Scientist: How does a small protein grip a site where exposed aromatic and aliphatic side chains sit among acidic ones, beside a strand with backbone hydrogen bonds to offer? The target is a class I SAM-dependent methyltransferase from Treponema pedis, and the binder is a 90-residue minibinder.

Target: MYDIIAKNYSEIFPVDNGFSESIYKYYQEKNIKPQNIRILDVGCAVGDLSLKLSGYGFNIVGIDLSESMLAIAKSKICGQSNLKFEKLNMLDIQKLGKFDIVICFGNTVSHLKNEKEIEDFFIAVYNILNADGIFY

Starting binder: MTKEELKKNPDKLLEAAVQLGQMIKEELKDPKLEVAVRPKITKKGEGAKVELLVVLKNPDNPPIIVLIPAEEVLAKNIKELFELMLKKAN

The two are predicted to dock like this:
């Protein structure tokens, strides 16, 4: 089961080019300013999604375990204070405080090795979401 | 879905997402079709609204977005789930 999920998860979840715009429109319709919104990008890799979201004015924390990918991601920061990258295990996200949106795209979830880690991850996600917060 | 219910079924919801995504690609047979099927969880009080999010994207058409409540996902076999997804997409 978990090996099948790990192997096949990324093949079914293509890059969503419209995702960032849809999040912006969601809060725009509610008259909520992006600077009041915190977003966690779990498995941020080289930071392309995090950077796009930060361009809308959202406050972004991107995490990954790959130091080489994070170095590339950090090189894309051009002085903006609303974008931050950290090395952190996805099971430790409760250390980061609360968020309005948590994103876990690509095959990042496939790094969870068993049912217990999957449960722990989703409990941690639930605990760090603000009221009406969303996990994608 | 409650926090406790979320603990019990996250692996099954992820498995359903994989199986549905594979079935969509196999049955629709459109090489230009991009398919994303993933959990969407919205925190509501002491519980959660849990859905499968299905996004069907073809460069020739506007994207199709379908939300299926987790309760329906977990109550159905994959063929029934695929047929439900198609009905909701129309």
């Amino acid at each position: 089961m978990y090996d099948i999920i790990a192997k096949n998860y990324s093949e079914i979840f293509p890059v969503d080019n419209g995702f960032s715009e849809s999040i912006y429109k969601y809060y725009q319709e509610k008259n909520i300013k992006p600077q009041n919104i915190r977003i966690l990008d779990v498995g941020c890799a080289v930071g392309d999604l995090s950077l796009k979201l930060s361009g809308y004015g959202f406050n972004i924390v991107g995490i990954d375990l790959s130091e080489s990918m994070l170095a590339i991601a950090k090189s894309k920061i051009c002085g903006q204070s609303n974008l931050k990258f950290e090395k952190l295990n996805m099971l430790d996200i409760q250390k980061l405080g609360k968020f309005d949106i948590v994103i876990c795209f690509g095959n990042t979830v496939s790094h969870l090795k068993n049912e217990k880690e999957i449960e722990d991850f989703f409990i941690a996600v639930y605990n760090i979401l603000n009221a009406d917060g969303i996990f994608y | 879905m409650t926090k406790e219910e979320l603990k019990k079924n996250p692996d099954k919801l992820l498995e359903a997402a994989v199986q549905l995504g594979q079935m969509i690609k196999e049955e629709l047979k459109d090489p230009k079709l991009e398919v994303a099927v993933r959990p969407k969880i919205t925190k509501k009080g002491e519980g959660a609204k849990v859905e499968l999010l299905v996004v069907l994207k073809n460069p020739d058409n506007p994207p199709i977005i379908v939300l299926i409540p987790a309760e329906e996902v977990l109550a159905k076999n994959i063929k029934e789930l695929f047929e439900l997804m198609l009905k909701k997409a129309n």

Colleague: The structures here are computer models, and every effect on binding is predicted from them rather than measured. The binder's first helix lies against helical parts of the target, while its first strand pairs with the target's strand around Phe135. Each mutant is compared with the working design, initially this starting binder.

Scientist: Are Val35 to Ala, Val37 to Met and Lys40 to Val together expected to enhance or reduce affinity?

Colleague: They are expected to reduce it greatly. All lie in the binder's first strand, where the two original valines only graze the target. Lys40 rests against target Ile134 and Tyr136, but the shorter valine reaches only Tyr136. The pose also shifts, and no single mutation can be blamed.

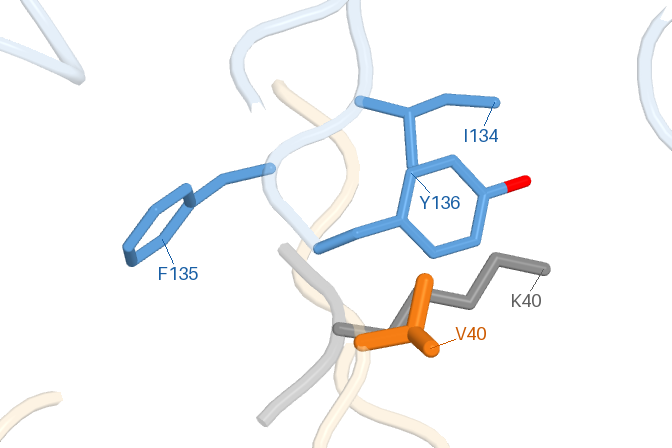
Lys40 to Val beside target Ile134 and Tyr136, with the old side chain gray, the new one orange and target residues blue. These views use one predicted model apiece and draw its polar contacts as dashes; only those that persist from model to model count as bonds in the text.

Scientist: Is the binder worse after Leu14 to Val?

Colleague: Yes, it is predicted to bind worse. This helix position keeps target Tyr9 and Phe122 and adds Ile5, but other helix residues lose target Met1, Ile12 and Ile118. Perhaps the shorter, branched valine changes how the helix sits.

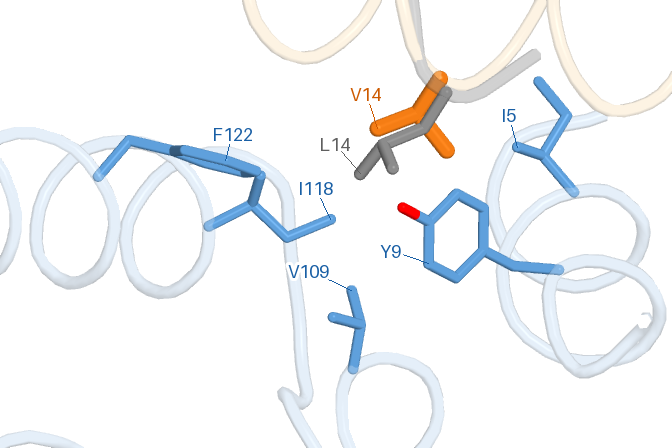
Leu14 to Val near target Ile5, Tyr9 and Phe122.

Scientist: Do Lys3 to Phe, Arg38 to Pro and Leu53 to Met strengthen the hold?

Colleague: No, predicted binding gets much weaker. Phe3 adds target Ile123, but in the binder's strands position 38 loses target Phe105 and position 53 loses Tyr136, and the pose moves. Proline lacks a backbone NH and often distorts strands, making it one suspect.

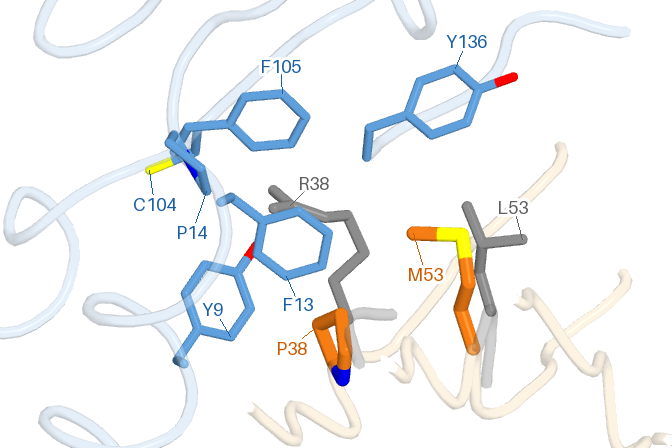
Arg38 to Pro and Leu53 to Met near target Phe13, Phe105 and Tyr136.

Scientist: What is expected of Val18 to Phe, Lys43 to Tyr and Lys57 to His?

Colleague: A large drop in affinity. Binder Lys43, in the first strand, hydrogen-bonds to the backbone of target Tyr126 and Leu129. Tyrosine keeps the packing but loses those bonds, which may outweigh removing a positive charge near target Lys98. Meanwhile Phe18 trades target Tyr9 for Asn8, and His57 settles on Asn17.

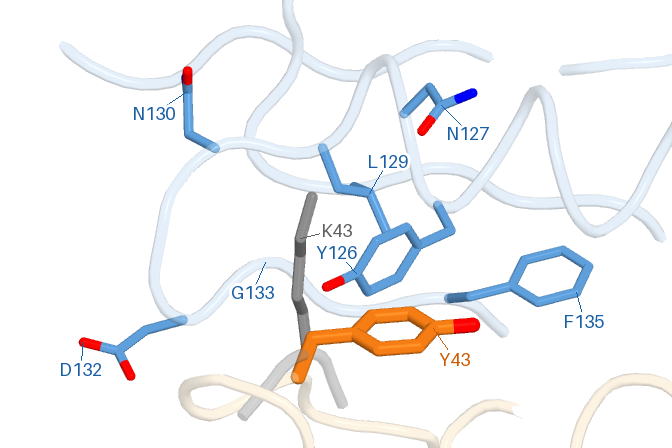
Lys43 to Tyr near target Tyr126 and Leu129.

Scientist: Is binding worse with Glu34 to Phe, Lys43 to Thr and Ala48 to Trp?

Colleague: Yes, it is predicted to be far worse. No reliable pose emerges, so the new contacts are unknown. Threonine is probably too short to replace Lys43's hydrogen bonds, and tryptophan may crowd target Tyr126, where the binder's small Ala48 sits.

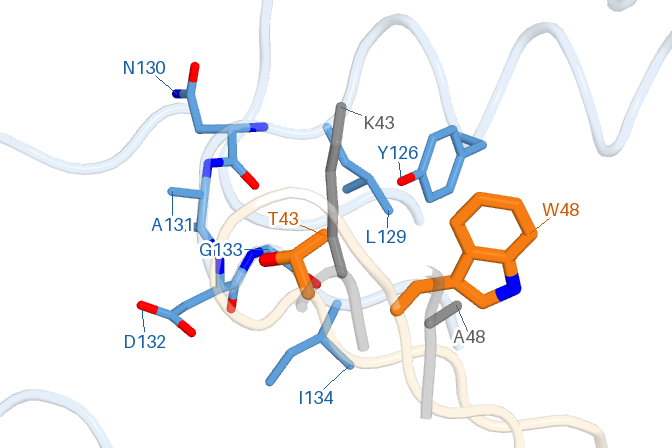
Lys43 to Thr and Ala48 to Trp, overlaid on the earlier pose near target Tyr126 and Leu129.

Scientist: Does Lys40 to Tyr tighten the grip?

Colleague: No, the modelled grip weakens sharply. Tyrosine touches the same target residues, Ile134 and Tyr136, while the binder's helix loses contact with target Glu11 and Ile12. The local contacts don't explain so large a loss.

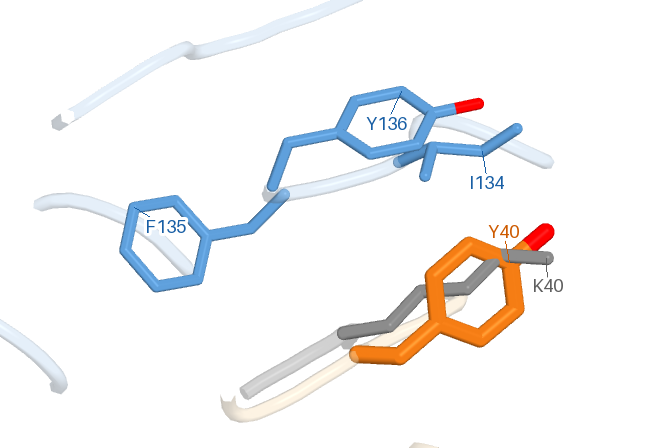
Lys40 to Tyr beside target Ile134 and Tyr136.

Scientist: Should Ile41 to His raise or lower affinity?

Colleague: It is expected to lower it greatly. Binder Ile41 nestles against target Phe122 and Phe135 and pairs with the backbone of Phe135. With histidine, the binder docks differently and this residue merely brushes target Phe13. A polar ring apparently suits that hydrophobic spot poorly.

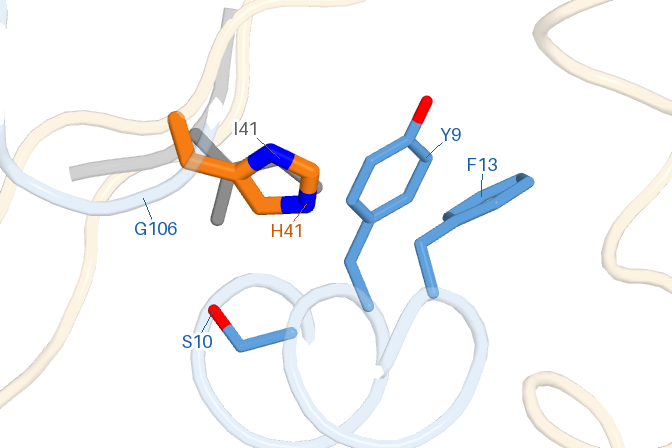
Ile41 to His near target Tyr9 and Phe13, with the old binder overlaid on the new pose.

Scientist: Do Lys3 to Val, Ile41 to Val and Lys43 to Met make a worse binder?

Colleague: Yes, much worse in the predictions. Val3 loses target Tyr126, and Val41 keeps Phe135 but loses Phe122. Met43 adds packing on target Phe135, yet its side chain cannot donate lysine's hydrogen bonds. Any of these could contribute.

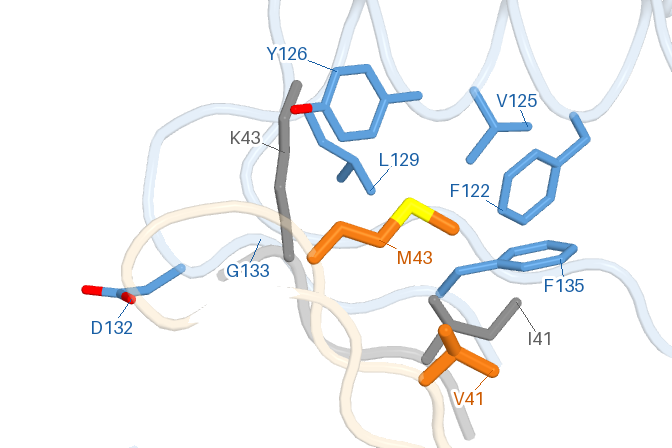
Lys43 to Met and Ile41 to Val near target Phe122, Tyr126 and Phe135.

Scientist: Do Glu15 to Leu, Lys25 to Leu and Glu34 to Lys strengthen binding?

Colleague: No, predicted binding stays roughly where it was. In the binder's helix, Leu15 rests more firmly on target Met1, while Leu25 gives up a hydrogen bond to the backbone of target Glu11. Position 34 still just skims target Pro14. These effects may be small or may cancel.

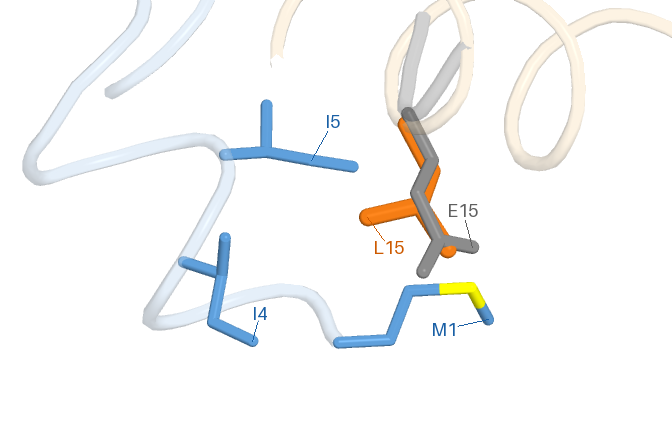
Glu15 to Leu near target Met1, Ile4 and Ile5.

Scientist: Which way is affinity expected to go with Gln22 to Phe, Lys25 to Met and Ile41 to Asn?

Colleague: Far down, with no trustworthy pose predicted. The mutations remove side chains that hydrogen-bond to target Asn8 and Glu11, and make binder position 41 polar. The latter echoes the histidine result, though it isn't isolated here.

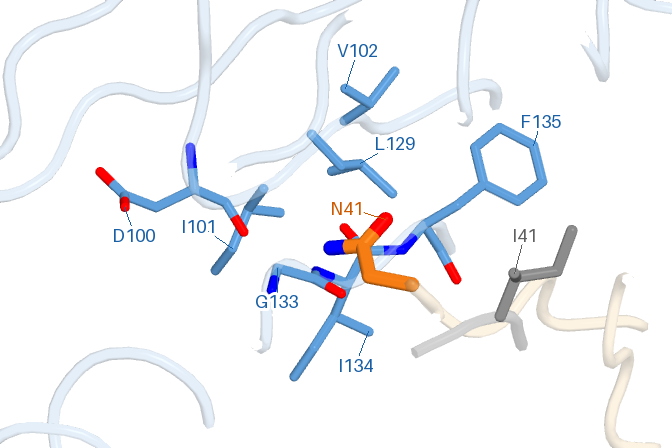
Ile41 to Asn, overlaid on the earlier pose near target Leu129 and Phe135.

Scientist: Is the binder worse for Lys3 to Ala, Ile41 to Val and Ala48 to Pro?

Colleague: No, it is predicted to bind about the same. Positions 3 and 48 leave target Tyr126, with Ala3 touching Ile123 instead, and Val41 keeps only its backbone bond to Phe135. New contacts from the binder's second strand to target Gly18 and Phe19 may compensate. Valine at 41 can thus be tolerated, which casts more suspicion on Met43 or Val3 earlier.

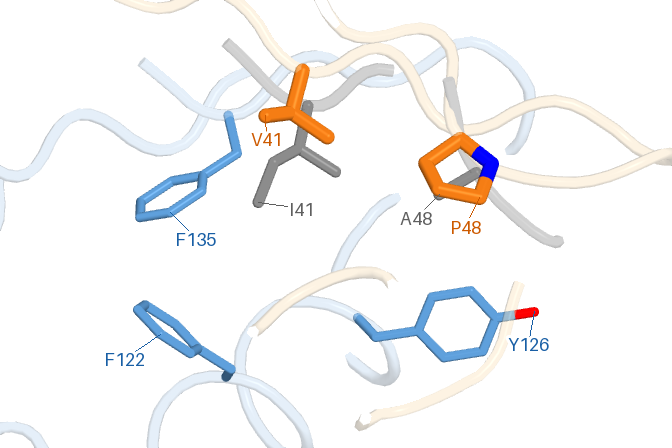
Ile41 to Val and Ala48 to Pro near target Phe122, Tyr126 and Phe135.

Scientist: Does Asp11 to Leu strengthen the hold?

Colleague: Yes, it strengthens predicted binding, and this mutant becomes the working design. The helix's aspartate lies against target Met1 and Ile118, close to the likewise negative Glu115. Leucine packs against all three. Removing the repulsion and matching the hydrophobic neighbors probably both help, despite lost helix contacts with target Glu11 and Ile12.

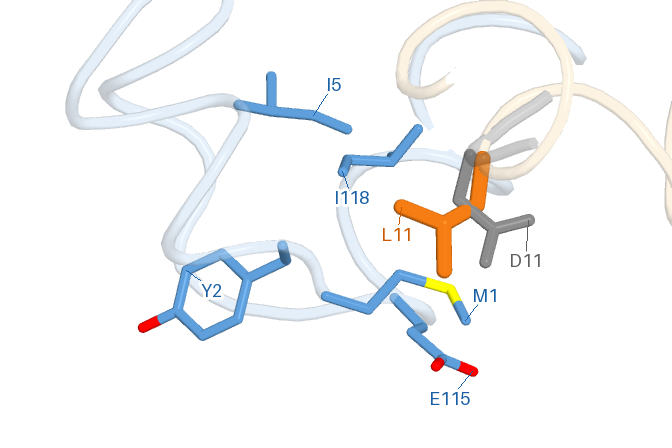
Asp11 to Leu near target Met1, Glu115 and Ile118.

Scientist: Are Pro10 to Ile, Lys12 to Pro and Thr42 to Ile expected to enhance or reduce affinity?

Colleague: They are expected to enhance it greatly, and all three join Leu11 in the working design. In the helix, Ile10 keeps target Phe122 and adds Glu119, while Pro12 meets target Met1, where lysine had no lasting contact. In the strand, Ile42 packs against target Asp132 and Ile134, which threonine only grazed. Extra nonpolar packing is a plausible cause, but this mutant can't apportion credit.

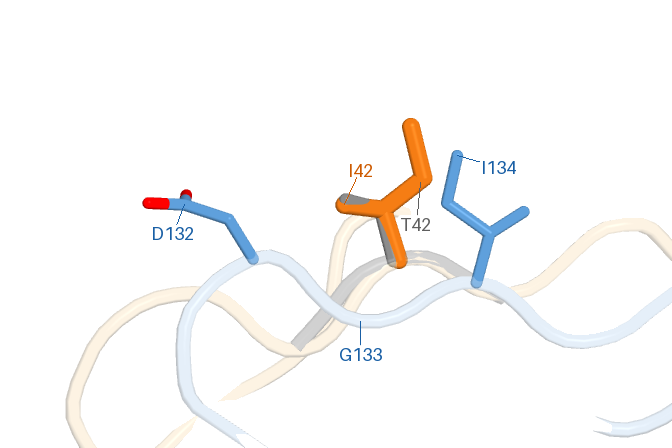
Thr42 to Ile beside target Asp132, Gly133 and Ile134.

Scientist: Is binding worse after Val37 to Thr?

Colleague: No, it is predicted to be about the same. This strand valine has no persistent target contact, and the similarly shaped threonine just brushes target Tyr9, so little seems at stake.

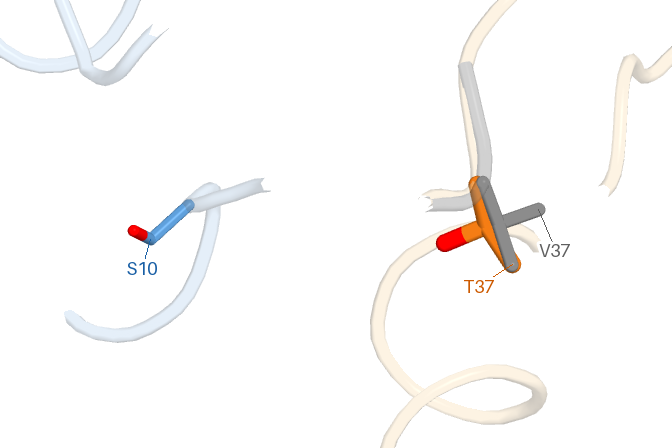
Val37 to Thr near target Ser10.

Scientist: Do Ile10 to Leu, Arg38 to Met and Lys44 to Arg improve the grip?

Colleague: No, predicted binding gets much weaker. Met38 keeps target Phe105 and adds Tyr9, but loses arginine's hydrogen bond to the backbone of target Cys104. Leu10 trades target Glu119 for Ile118, and Arg44 preserves the salt bridge to target Asp132. Binder Leu6 and Ala48 also leave target Tyr126. The lost hydrogen bond is one candidate cause.

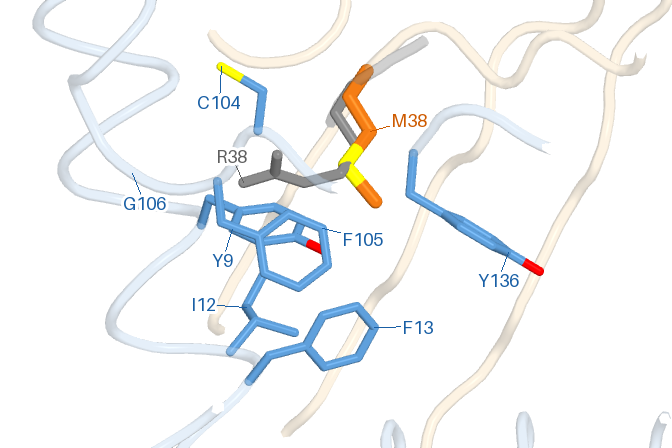
Arg38 to Met near target Tyr9, Cys104 and Phe105.

Scientist: Is Pro39 to Ile expected to help or hurt?

Colleague: It is expected to do neither. The strand's proline lies against target Tyr9 and Phe122. Isoleucine makes a backbone hydrogen bond to Tyr9 instead, perhaps an even exchange, while binder Lys57 loses its salt bridge to target Asp16.

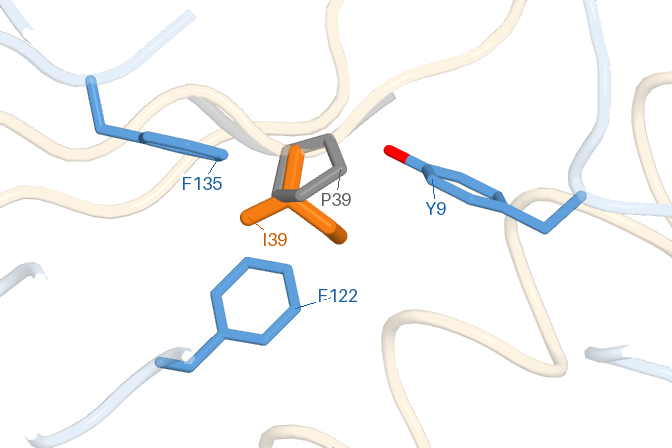
Pro39 to Ile near target Tyr9, Phe122 and Phe135.

Scientist: Is the binder worse if Ile42 goes back to Thr?

Colleague: No, predicted binding is about the same, so Ile42 stays. Threonine keeps target Asp132 and loses Ile134 at little apparent cost. The earlier gain therefore probably comes from Ile10, Pro12 or both.

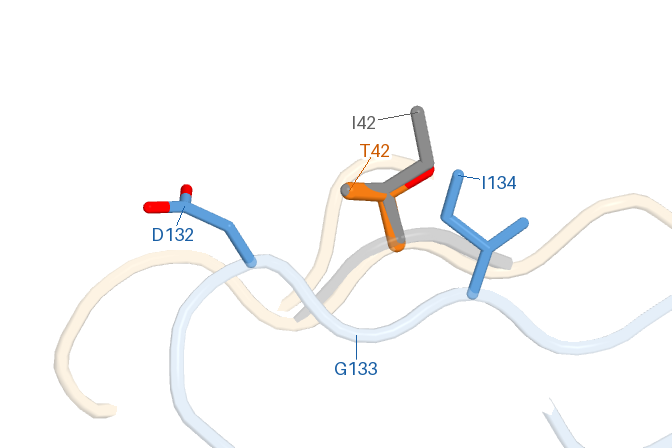
Ile42 to Thr beside target Asp132, Gly133 and Ile134.

Scientist: Which design comes out best overall?

Colleague: The one carrying Pro10 to Ile, Asp11 to Leu, Lys12 to Pro and Thr42 to Ile. It is predicted to bind far better than the start, with a confidently modelled interface.

Final binder: MTKEELKKNILPLLEAAVQLGQMIKEELKDPKLEVAVRPKIIKKGEGAKVELLVVLKNPDNPPIIVLIPAEEVLAKNIKELFELMLKKAN

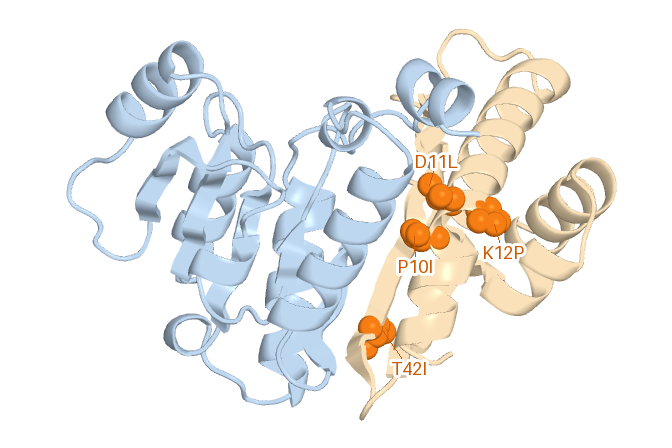
The whole final complex, with the target pale blue, the binder pale orange and side chains that differ from the start as orange spheres.

Scientist: So what does this target want from a binder?

Colleague: The predictions favor a nonpolar helix face against target Met1, Tyr9, Ile118 and Phe122. That means leucine rather than an acid at binder position 11, near target Glu115, leucine rather than valine at 14, and Ile10 with Pro12, whose effects remain unseparated.

Along the binder's strand, they favor an aliphatic residue at 41, paired with the backbone of target Phe135, and lysine at 40. Arg38 and Lys43, whose long side chains donate hydrogen bonds to the target's backbone, look worth keeping, though both are only changed alongside other mutations. Binder positions 37, 39 and 42 tolerate the substitutions tried. The predictions argue against polar residues at 41, tyrosine at 40 and, less certainly, a bulky residue at 48, beside target Tyr126.